Nanobody binding to a Desulfovibrionaceae carrier domain

The target is a carrier domain-containing protein from Desulfovibrionaceae, possibly a single domain of the full protein. Its binding site is mostly helical with adjoining loops, mixing hydrophobic and polar side chains.

Target sequence: MEKIVNKILAEYAELGADFDNSTPFIELGGWDSLKHVRFILDLEKELKIRMTPEQLIACTSVENTISAIKL

Starting nanobody: EVQLQASGGGLVQAGGSLRLSCAASGRTISNYIMAWFRQAPGKEREFVTAIYWPFGVASYTDSVKGRFTISRDNAKNTVYLEMNSLKPEDTAVYYCATPRGPPGLLFRRPEKYDYWGQGTQVTVSS

Folding the sequences together gives this model.
């Protein structure tokens, strides 16, 4: 799960040496609402899921996204 | 410094409506989760609703679904809570809140919120 999330995230942001799974997406350089939406859509397509509003509200970092998907 | 100003409370009869406002300063609300909590006398603060960037997605506690609507006006840096079909059990002090960092799935937990407004009293008479 973590590898899949990070693979898709890397398409939209550069994950520097200080990045870890707890890094909020809003803190990533150049991150904006369009990249966030595209990241979510790619993730849903890869995992063949549709997230609920409660899951979407939680997708704020890699670790939070993994936790949201597992519900 | 982040400051939140909640307003719009008052006394209303059951079945009535109120709209609460939470004006924020020191933070652009479109980038953060914003939530409403409430606290009735003798009870712990409970989650009411939250809204989050970038989707503007909202979550509601079950007892208010279909009656309450959270929204935001990014230009005014303000979050609203539209309360309809009010019941005596909605009587509480309503607080708006925002966390320093993203709470993930724990967004309903008041201990995950670092900045709180002073609260506005809502009283629903039978």

Numbering is sequential along each chain, not an antibody scheme. All structures and outcomes are model predictions, and experiments might disagree. Each variant is made from, and compared with, the best design so far, called the template. Residues are the binder's unless assigned to the target.

1. Problem: Might the CDR3 variant with Pro102 to Ser, Gly104 to Asp, Leu105 to Ile and Phe107 to Leu bind more poorly? Solution: Yes, poorer binding is expected, with no reliable pose. In the template, Pro102 rests on target Pro24 and Thr60, Leu105 on target Ala58, Ser67, Ala68 and Leu71, and Phe107 on target Ile57. No single replacement can be blamed.

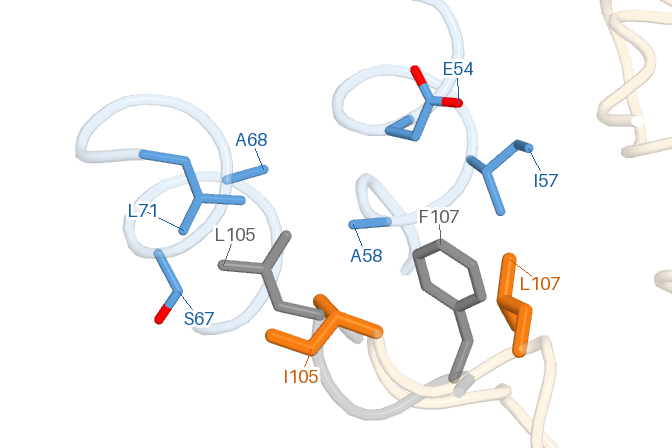
Leu105 to Ile and Phe107 to Leu near target Ile57, Ala58 and Leu71, with old side chains gray, new ones orange and target residues blue. Here and below, any dashes link polar atoms that lie close in one sampled model; some don't hold up in repeat predictions, and the text doesn't count them.

2. Problem: Following Ala50 to Glu in CDR2, how does binding compare? Solution: It is predicted to be worse, and the complex cannot be placed confidently. Ala50 grazes target Ile57, so a larger, charged group probably fits badly beside that hydrocarbon side chain.

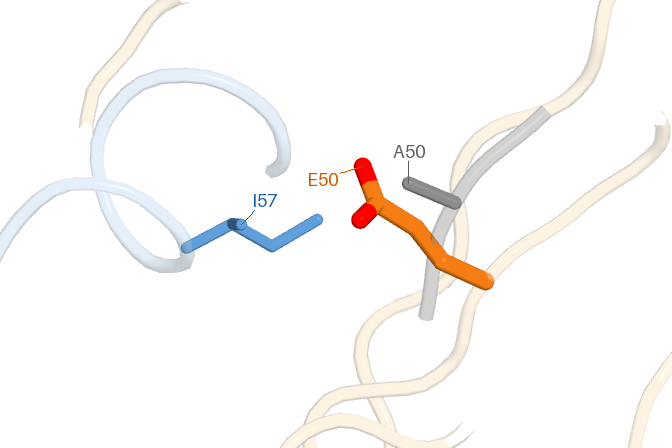
Ala50 to Glu beside target Ile57.

3. Problem: Are Gly104 to Ser and Leu105 to Met expected to increase affinity? Solution: Yes, an increase is expected, and this variant becomes the template. Ser104, like the glycine, makes only glancing contact. Flexible Met105 keeps target Ala58 and Ala68, exchanging target Ser67 and Leu71 for Glu54 and Gln55. Pro103 gains packing on target Ile57 and Thr60, plus a backbone hydrogen bond to the latter, suggesting a better-seated loop.

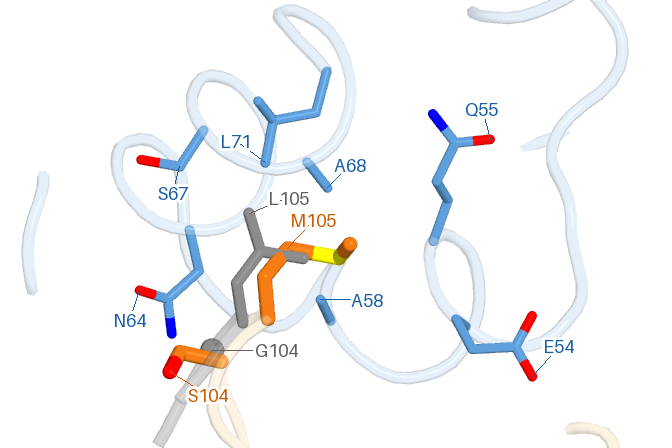
Leu105 to Met and Gly104 to Ser near target Glu54, Gln55, Ala58 and Ala68.

4. Problem: Is Met105 to Pro worth making? Solution: Probably not; binding is predicted to fall. The shorter proline meets target Ala58 and Asn64 but gives up target Glu54, Gln55 and Ala68. Pro103 also loses a backbone hydrogen bond to target Asn64, perhaps because the ring constrains the loop.

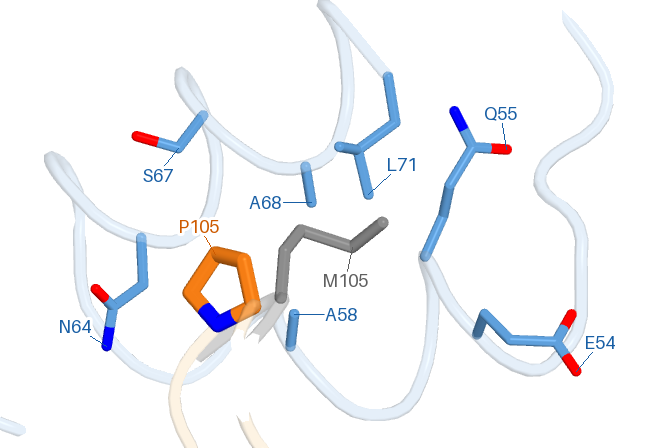
Met105 to Pro near target Glu54, Ala58, Asn64 and Ala68.

5. Problem: Does the Ala58 to Lys variant, in CDR2, bind less well than the template? Solution: Yes, less well by prediction, and no dependable pose emerges. The alanine only brushes target Pro53 and Ile57, so the contacts offer little explanation.

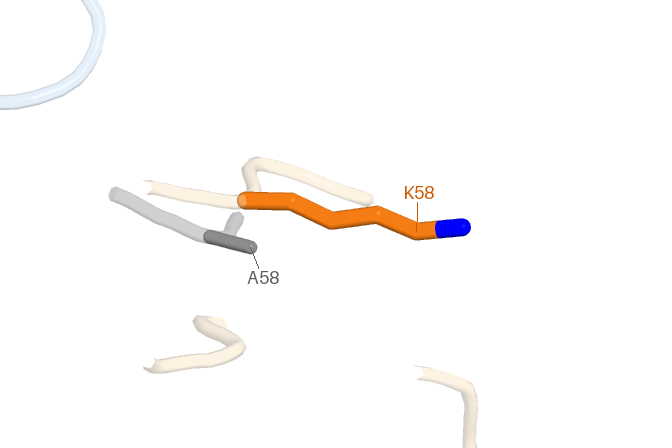
Ala58 to Lys, with no target residue close enough to draw.

6. Problem: Might Ser30 to Arg, Pro54 to Phe, Phe55 to Ile and Met105 to Pro together weaken binding? Solution: No; far better binding is predicted, making this the template. Pro54 touched target Ser33 and His36, and the broad Phe54 ring adds target Ile26, Trp31 and Asp32. Residue 55 shifts from target Val37 and Ile40 to His36 and Leu56. Position 30 in CDR1 still has no lasting contact, and Pro105 repeats its earlier contact changes. Since that proline was unfavorable alone, the CDR2 pair plausibly drives the gain, though neither is isolated.

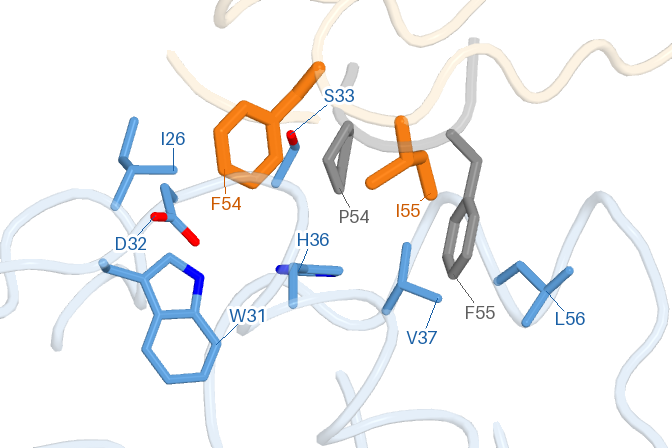
Pro54 to Phe and Phe55 to Ile near target Ile26, Trp31, His36 and Leu56.

7. Problem: Following Asn31 to Thr and Phe54 to Asp, how does the binder compare? Solution: It is predicted to bind far worse, without a trustworthy pose. Asn31 merely skims target Ile26. The likelier cause is trading the well-packed ring for a small negative group near target Trp31 and the similarly charged Asp32.

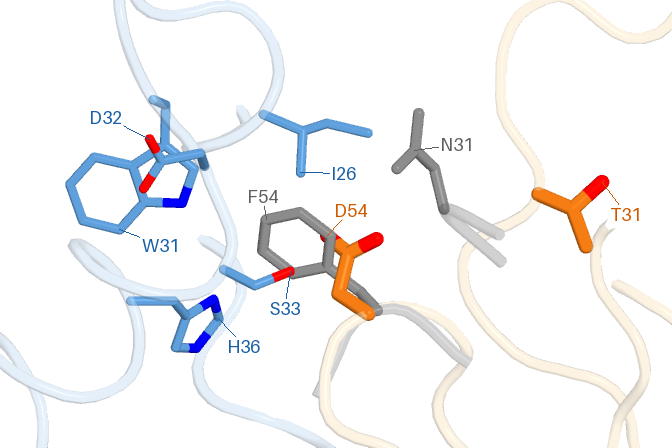
Phe54 to Asp and Asn31 to Thr near target Ile26, Trp31 and Asp32.

8. Problem: Is Phe107 to Tyr expected to increase affinity? Solution: No; a decrease is expected. Both rings lie against target Glu54 and Ile57, but Ser59 loses its hydrogen bond to that glutamate. The added hydroxyl may disturb this polar contact without replacing it.

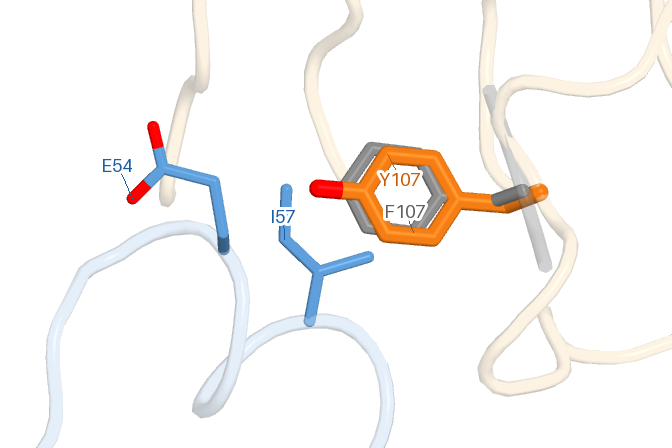
Phe107 to Tyr beside target Glu54 and Ile57.

9. Problem: Are Pro102 to Ile and Pro105 to Asn worthwhile? Solution: Probably not; predicted binding drops. Ile102 keeps target Ile26 and Thr60 and adds target Pro24, while Asn105 leaves target Ala58 and Asn64 for Leu71. Backbone hydrogen bonds form from Phe54 to target Ser33 and from Pro103 to target Asn64. These gains leave the decline unexplained, though removing prolines may loosen CDR3.

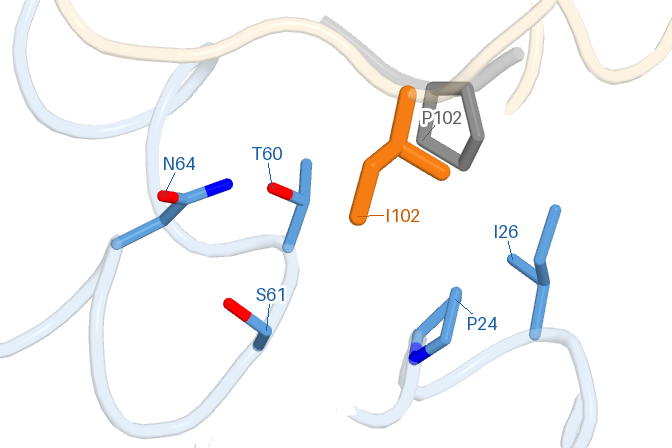
Pro102 to Ile near target Pro24, Ile26 and Thr60.

10. Problem: Does the variant with Ile33 to Thr and Pro102 to Ala bind less well? Solution: Yes, far less well in the model, which cannot settle on a pose. Ile33 of CDR1 lightly touches target Ile57, and Pro102 sits against target Ile26 and Thr60. Both replacements remove hydrocarbon bulk, and either could be responsible.

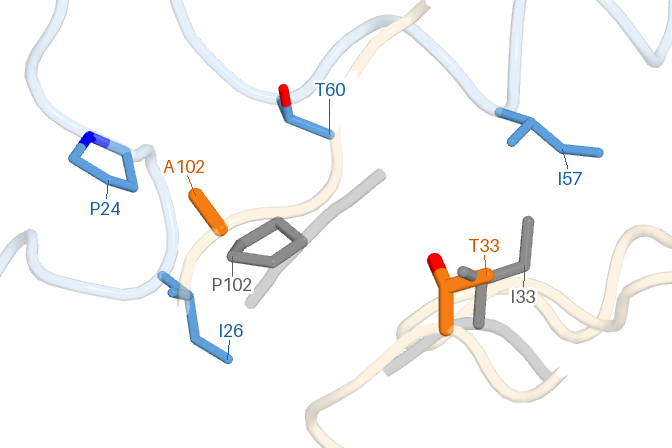
Pro102 to Ala and Ile33 to Thr near target Ile26, Ile57 and Thr60.

11. Problem: Might Phe107 to Trp give poorer binding? Solution: No; predicted binding is similar, and the template stays. Tryptophan keeps the old packing, reaches target Ala58 and hydrogen-bonds to the backbone of target Glu54, while Pro105 picks up target Ser67. Ser59 loses its hold on target Glu54, so gains and losses seem to cancel.

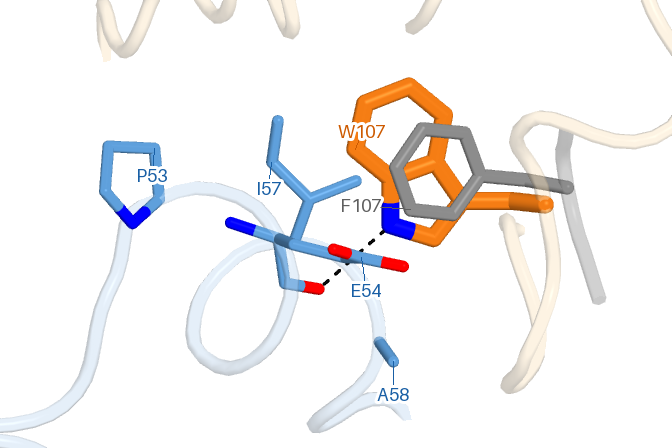
Phe107 to Trp near target Glu54, Ile57 and Ala58.

12. Problem: Following Ile33 to Val and Arg108 to Gln, how does binding compare? Solution: It is computed to be worse. Val33 no longer reliably reaches target Ile57. In CDR3, neutral Gln108 hardly meets target Glu54, with which arginine formed a salt bridge. Either loss could outweigh a new contact between Pro105 and target Ser67.

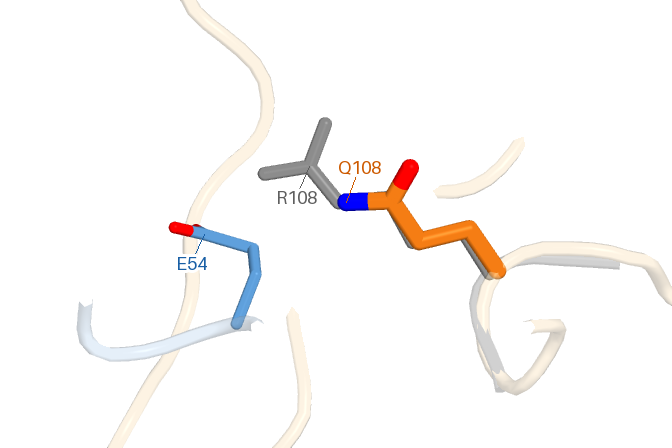
Arg108 to Gln beside target Glu54.

13. Problem: Is Tyr52 to Phe in CDR2 expected to raise affinity? Solution: No; lower affinity is expected. The ring stays on target Ile57 and Thr60, Asn31 gains packing on target Ile26, and the Phe54 backbone bonds to target Ser33. The hydroxyl appears to matter, but these contacts do not show why.

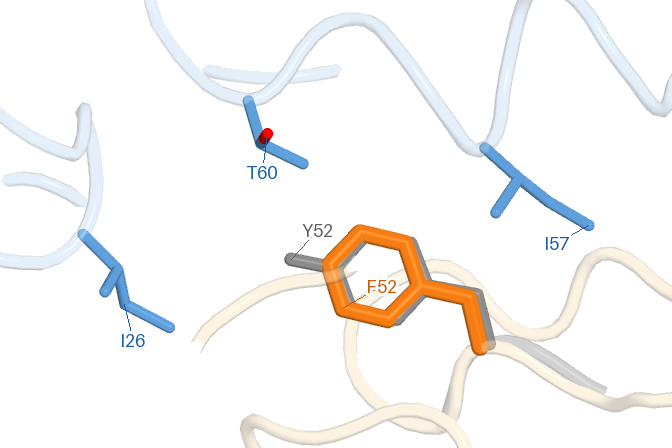
Tyr52 to Phe near target Ile26, Ile57 and Thr60.

14. Problem: Is it worth combining Asn31 to Arg with Ser59 to Arg? Solution: Probably not; binding is predicted to fall sharply, leaving the pose uncertain. Asn31 is marginal at the interface, whereas Ser59 hydrogen-bonds to target Glu54. Arginine there offers a complementary charge but may be too long, although position 31 could also contribute.

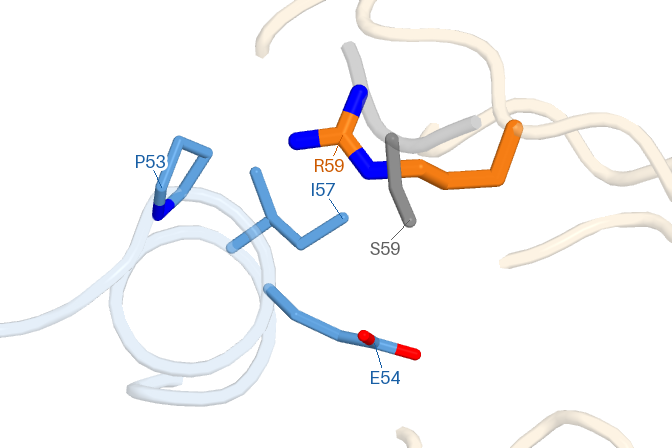
Ser59 to Arg near target Pro53, Glu54 and Ile57.

15. Problem: Does Ala58 to Lys, made on the current template, reduce binding? Solution: No, it is predicted to bind better and is carried forward. Like alanine, lysine only grazes target Pro53 and Ile57. Elsewhere, Phe54 gains a backbone hydrogen bond to target Ser33 and Pro105 meets target Ser67, while Tyr52 leaves target Thr60. The reversal from variant 5 suggests an indirect effect that depends on the surrounding loops.

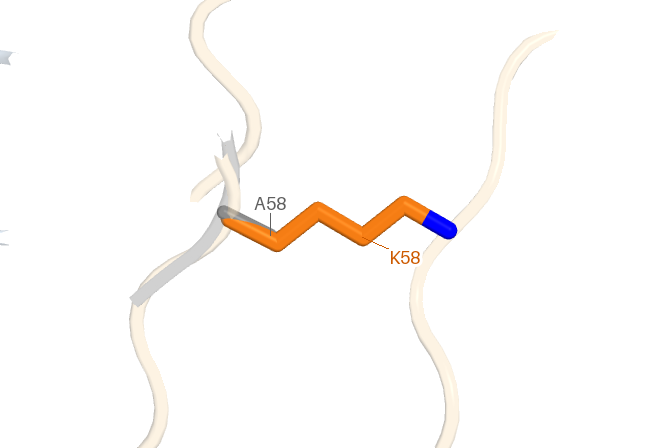
Ala58 to Lys, with no target residue within drawing range.

16. Problem: Might Ile33 to Val with Phe107 to Gly bind more poorly? Solution: Yes, much poorer binding is expected, with no convincing pose. Glycine removes the ring covering target Glu54 and Ile57, and valine shortens another side chain near that isoleucine. Both may contribute.

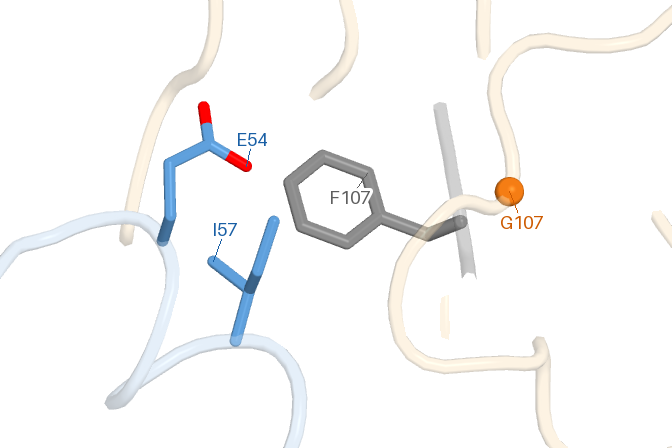
Phe107 to Gly beside target Glu54 and Ile57.

17. Problem: Following Ile33 to Val alone, how does the binder compare? Solution: It is predicted to bind far worse. The light contact with target Ile57 lapses. Tyr52 regains target Thr60, but Phe54 loses its backbone bond to target Ser33, and Ile55 leaves target Leu56. Isoleucine's extra carbon may therefore help support CDR2.

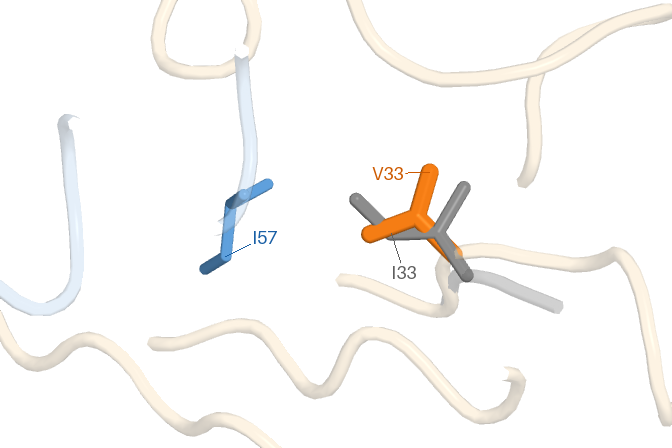
Ile33 to Val beside target Ile57.

18. Problem: Are Tyr52 to Met, Phe54 to Asn, Ser59 to Val and Arg108 to Glu expected to increase affinity? Solution: No; a large decrease is expected, and the pose is unresolved. The variant removes the rings on target Ile57 and Trp31 and the hydroxyl bonded to target Glu54. It also puts negative charge near that glutamate, which Arg108 now only brushes. These effects cannot be separated.

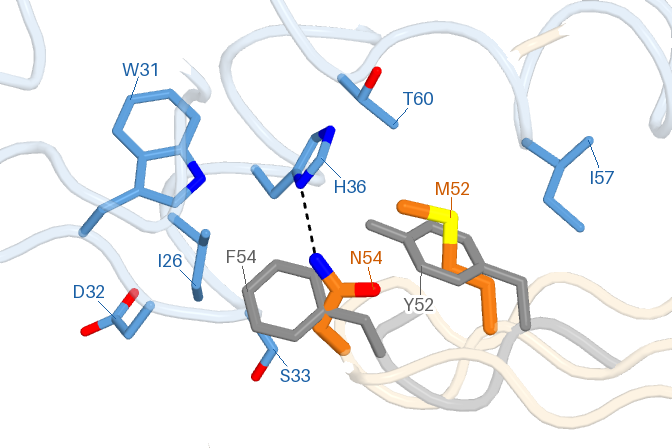
Phe54 to Asn and Tyr52 to Met near target Trp31, His36 and Ile57.

19. Problem: Are Tyr32 to Arg in CDR1 and Ser59 to Ala worth making? Solution: Probably not; a steep fall in binding is predicted. Arg32 scarcely touches target Ile26, where tyrosine packed. Ala59 cannot make serine's hydrogen bond to target Glu54 and rests on target Pro53 instead. Phe54 loses target Ile26 and its bond to target Ser33, and Ile55 loses target Leu56. Added packing by Ile33 on target Ile57 and Phe107 on target Pro53 apparently cannot compensate.

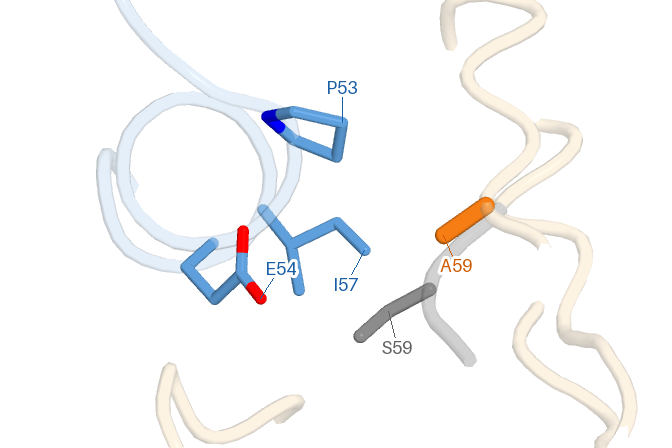
Ser59 to Ala near target Pro53, Glu54 and Ile57.

The best design is variant 15, with a confidently modelled interface and far better predicted binding than the start. It carries Ser30 to Arg, Pro54 to Phe, Phe55 to Ile, Ala58 to Lys, Gly104 to Ser and Leu105 to Pro.

Final sequence: EVQLQASGGGLVQAGGSLRLSCAASGRTIRNYIMAWFRQAPGKEREFVTAIYWFIGVKSYTDSVKGRFTISRDNAKNTVYLEMNSLKPEDTAVYYCATPRGPPSPLFRRPEKYDYWGQGTQVTVSS

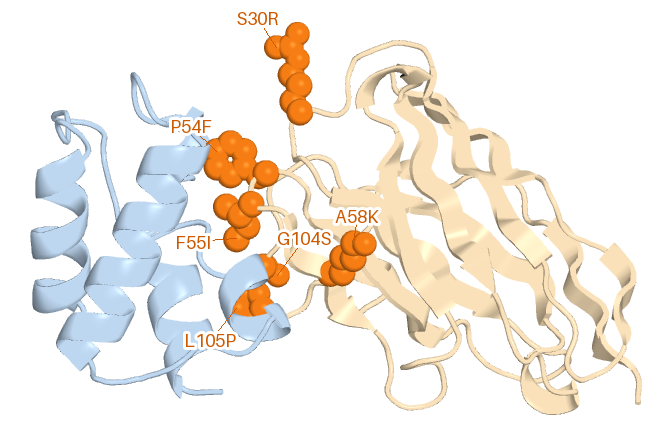
The final complex, with the target pale blue, the binder pale orange and side chains that differ from the start as orange spheres.

For this target, the predictions favor a largely hydrophobic face built from CDR2 and CDR3. It has an aromatic ring at 54 against target Ile26, Trp31 and His36, Tyr32 also on target Ile26, and aliphatic residues at 55 and 57 along target Leu56. Tyr52, Ile33 and Phe or Trp at 107 surround target Ile57, while prolines at 102 and 103 cover target Thr60. Target Glu54 suits a small hydrogen-bond donor at 59 and probably arginine at 108. Lys58 and Pro105 seem to depend on context.

The predictions argue against shortening Ile33, placing glutamate at 50, removing the hydroxyl of Tyr52 or adding one to Phe107. On evidence from combined replacements only, they also disfavor small polar residues at 54 and giving up Ser59 or Pro102.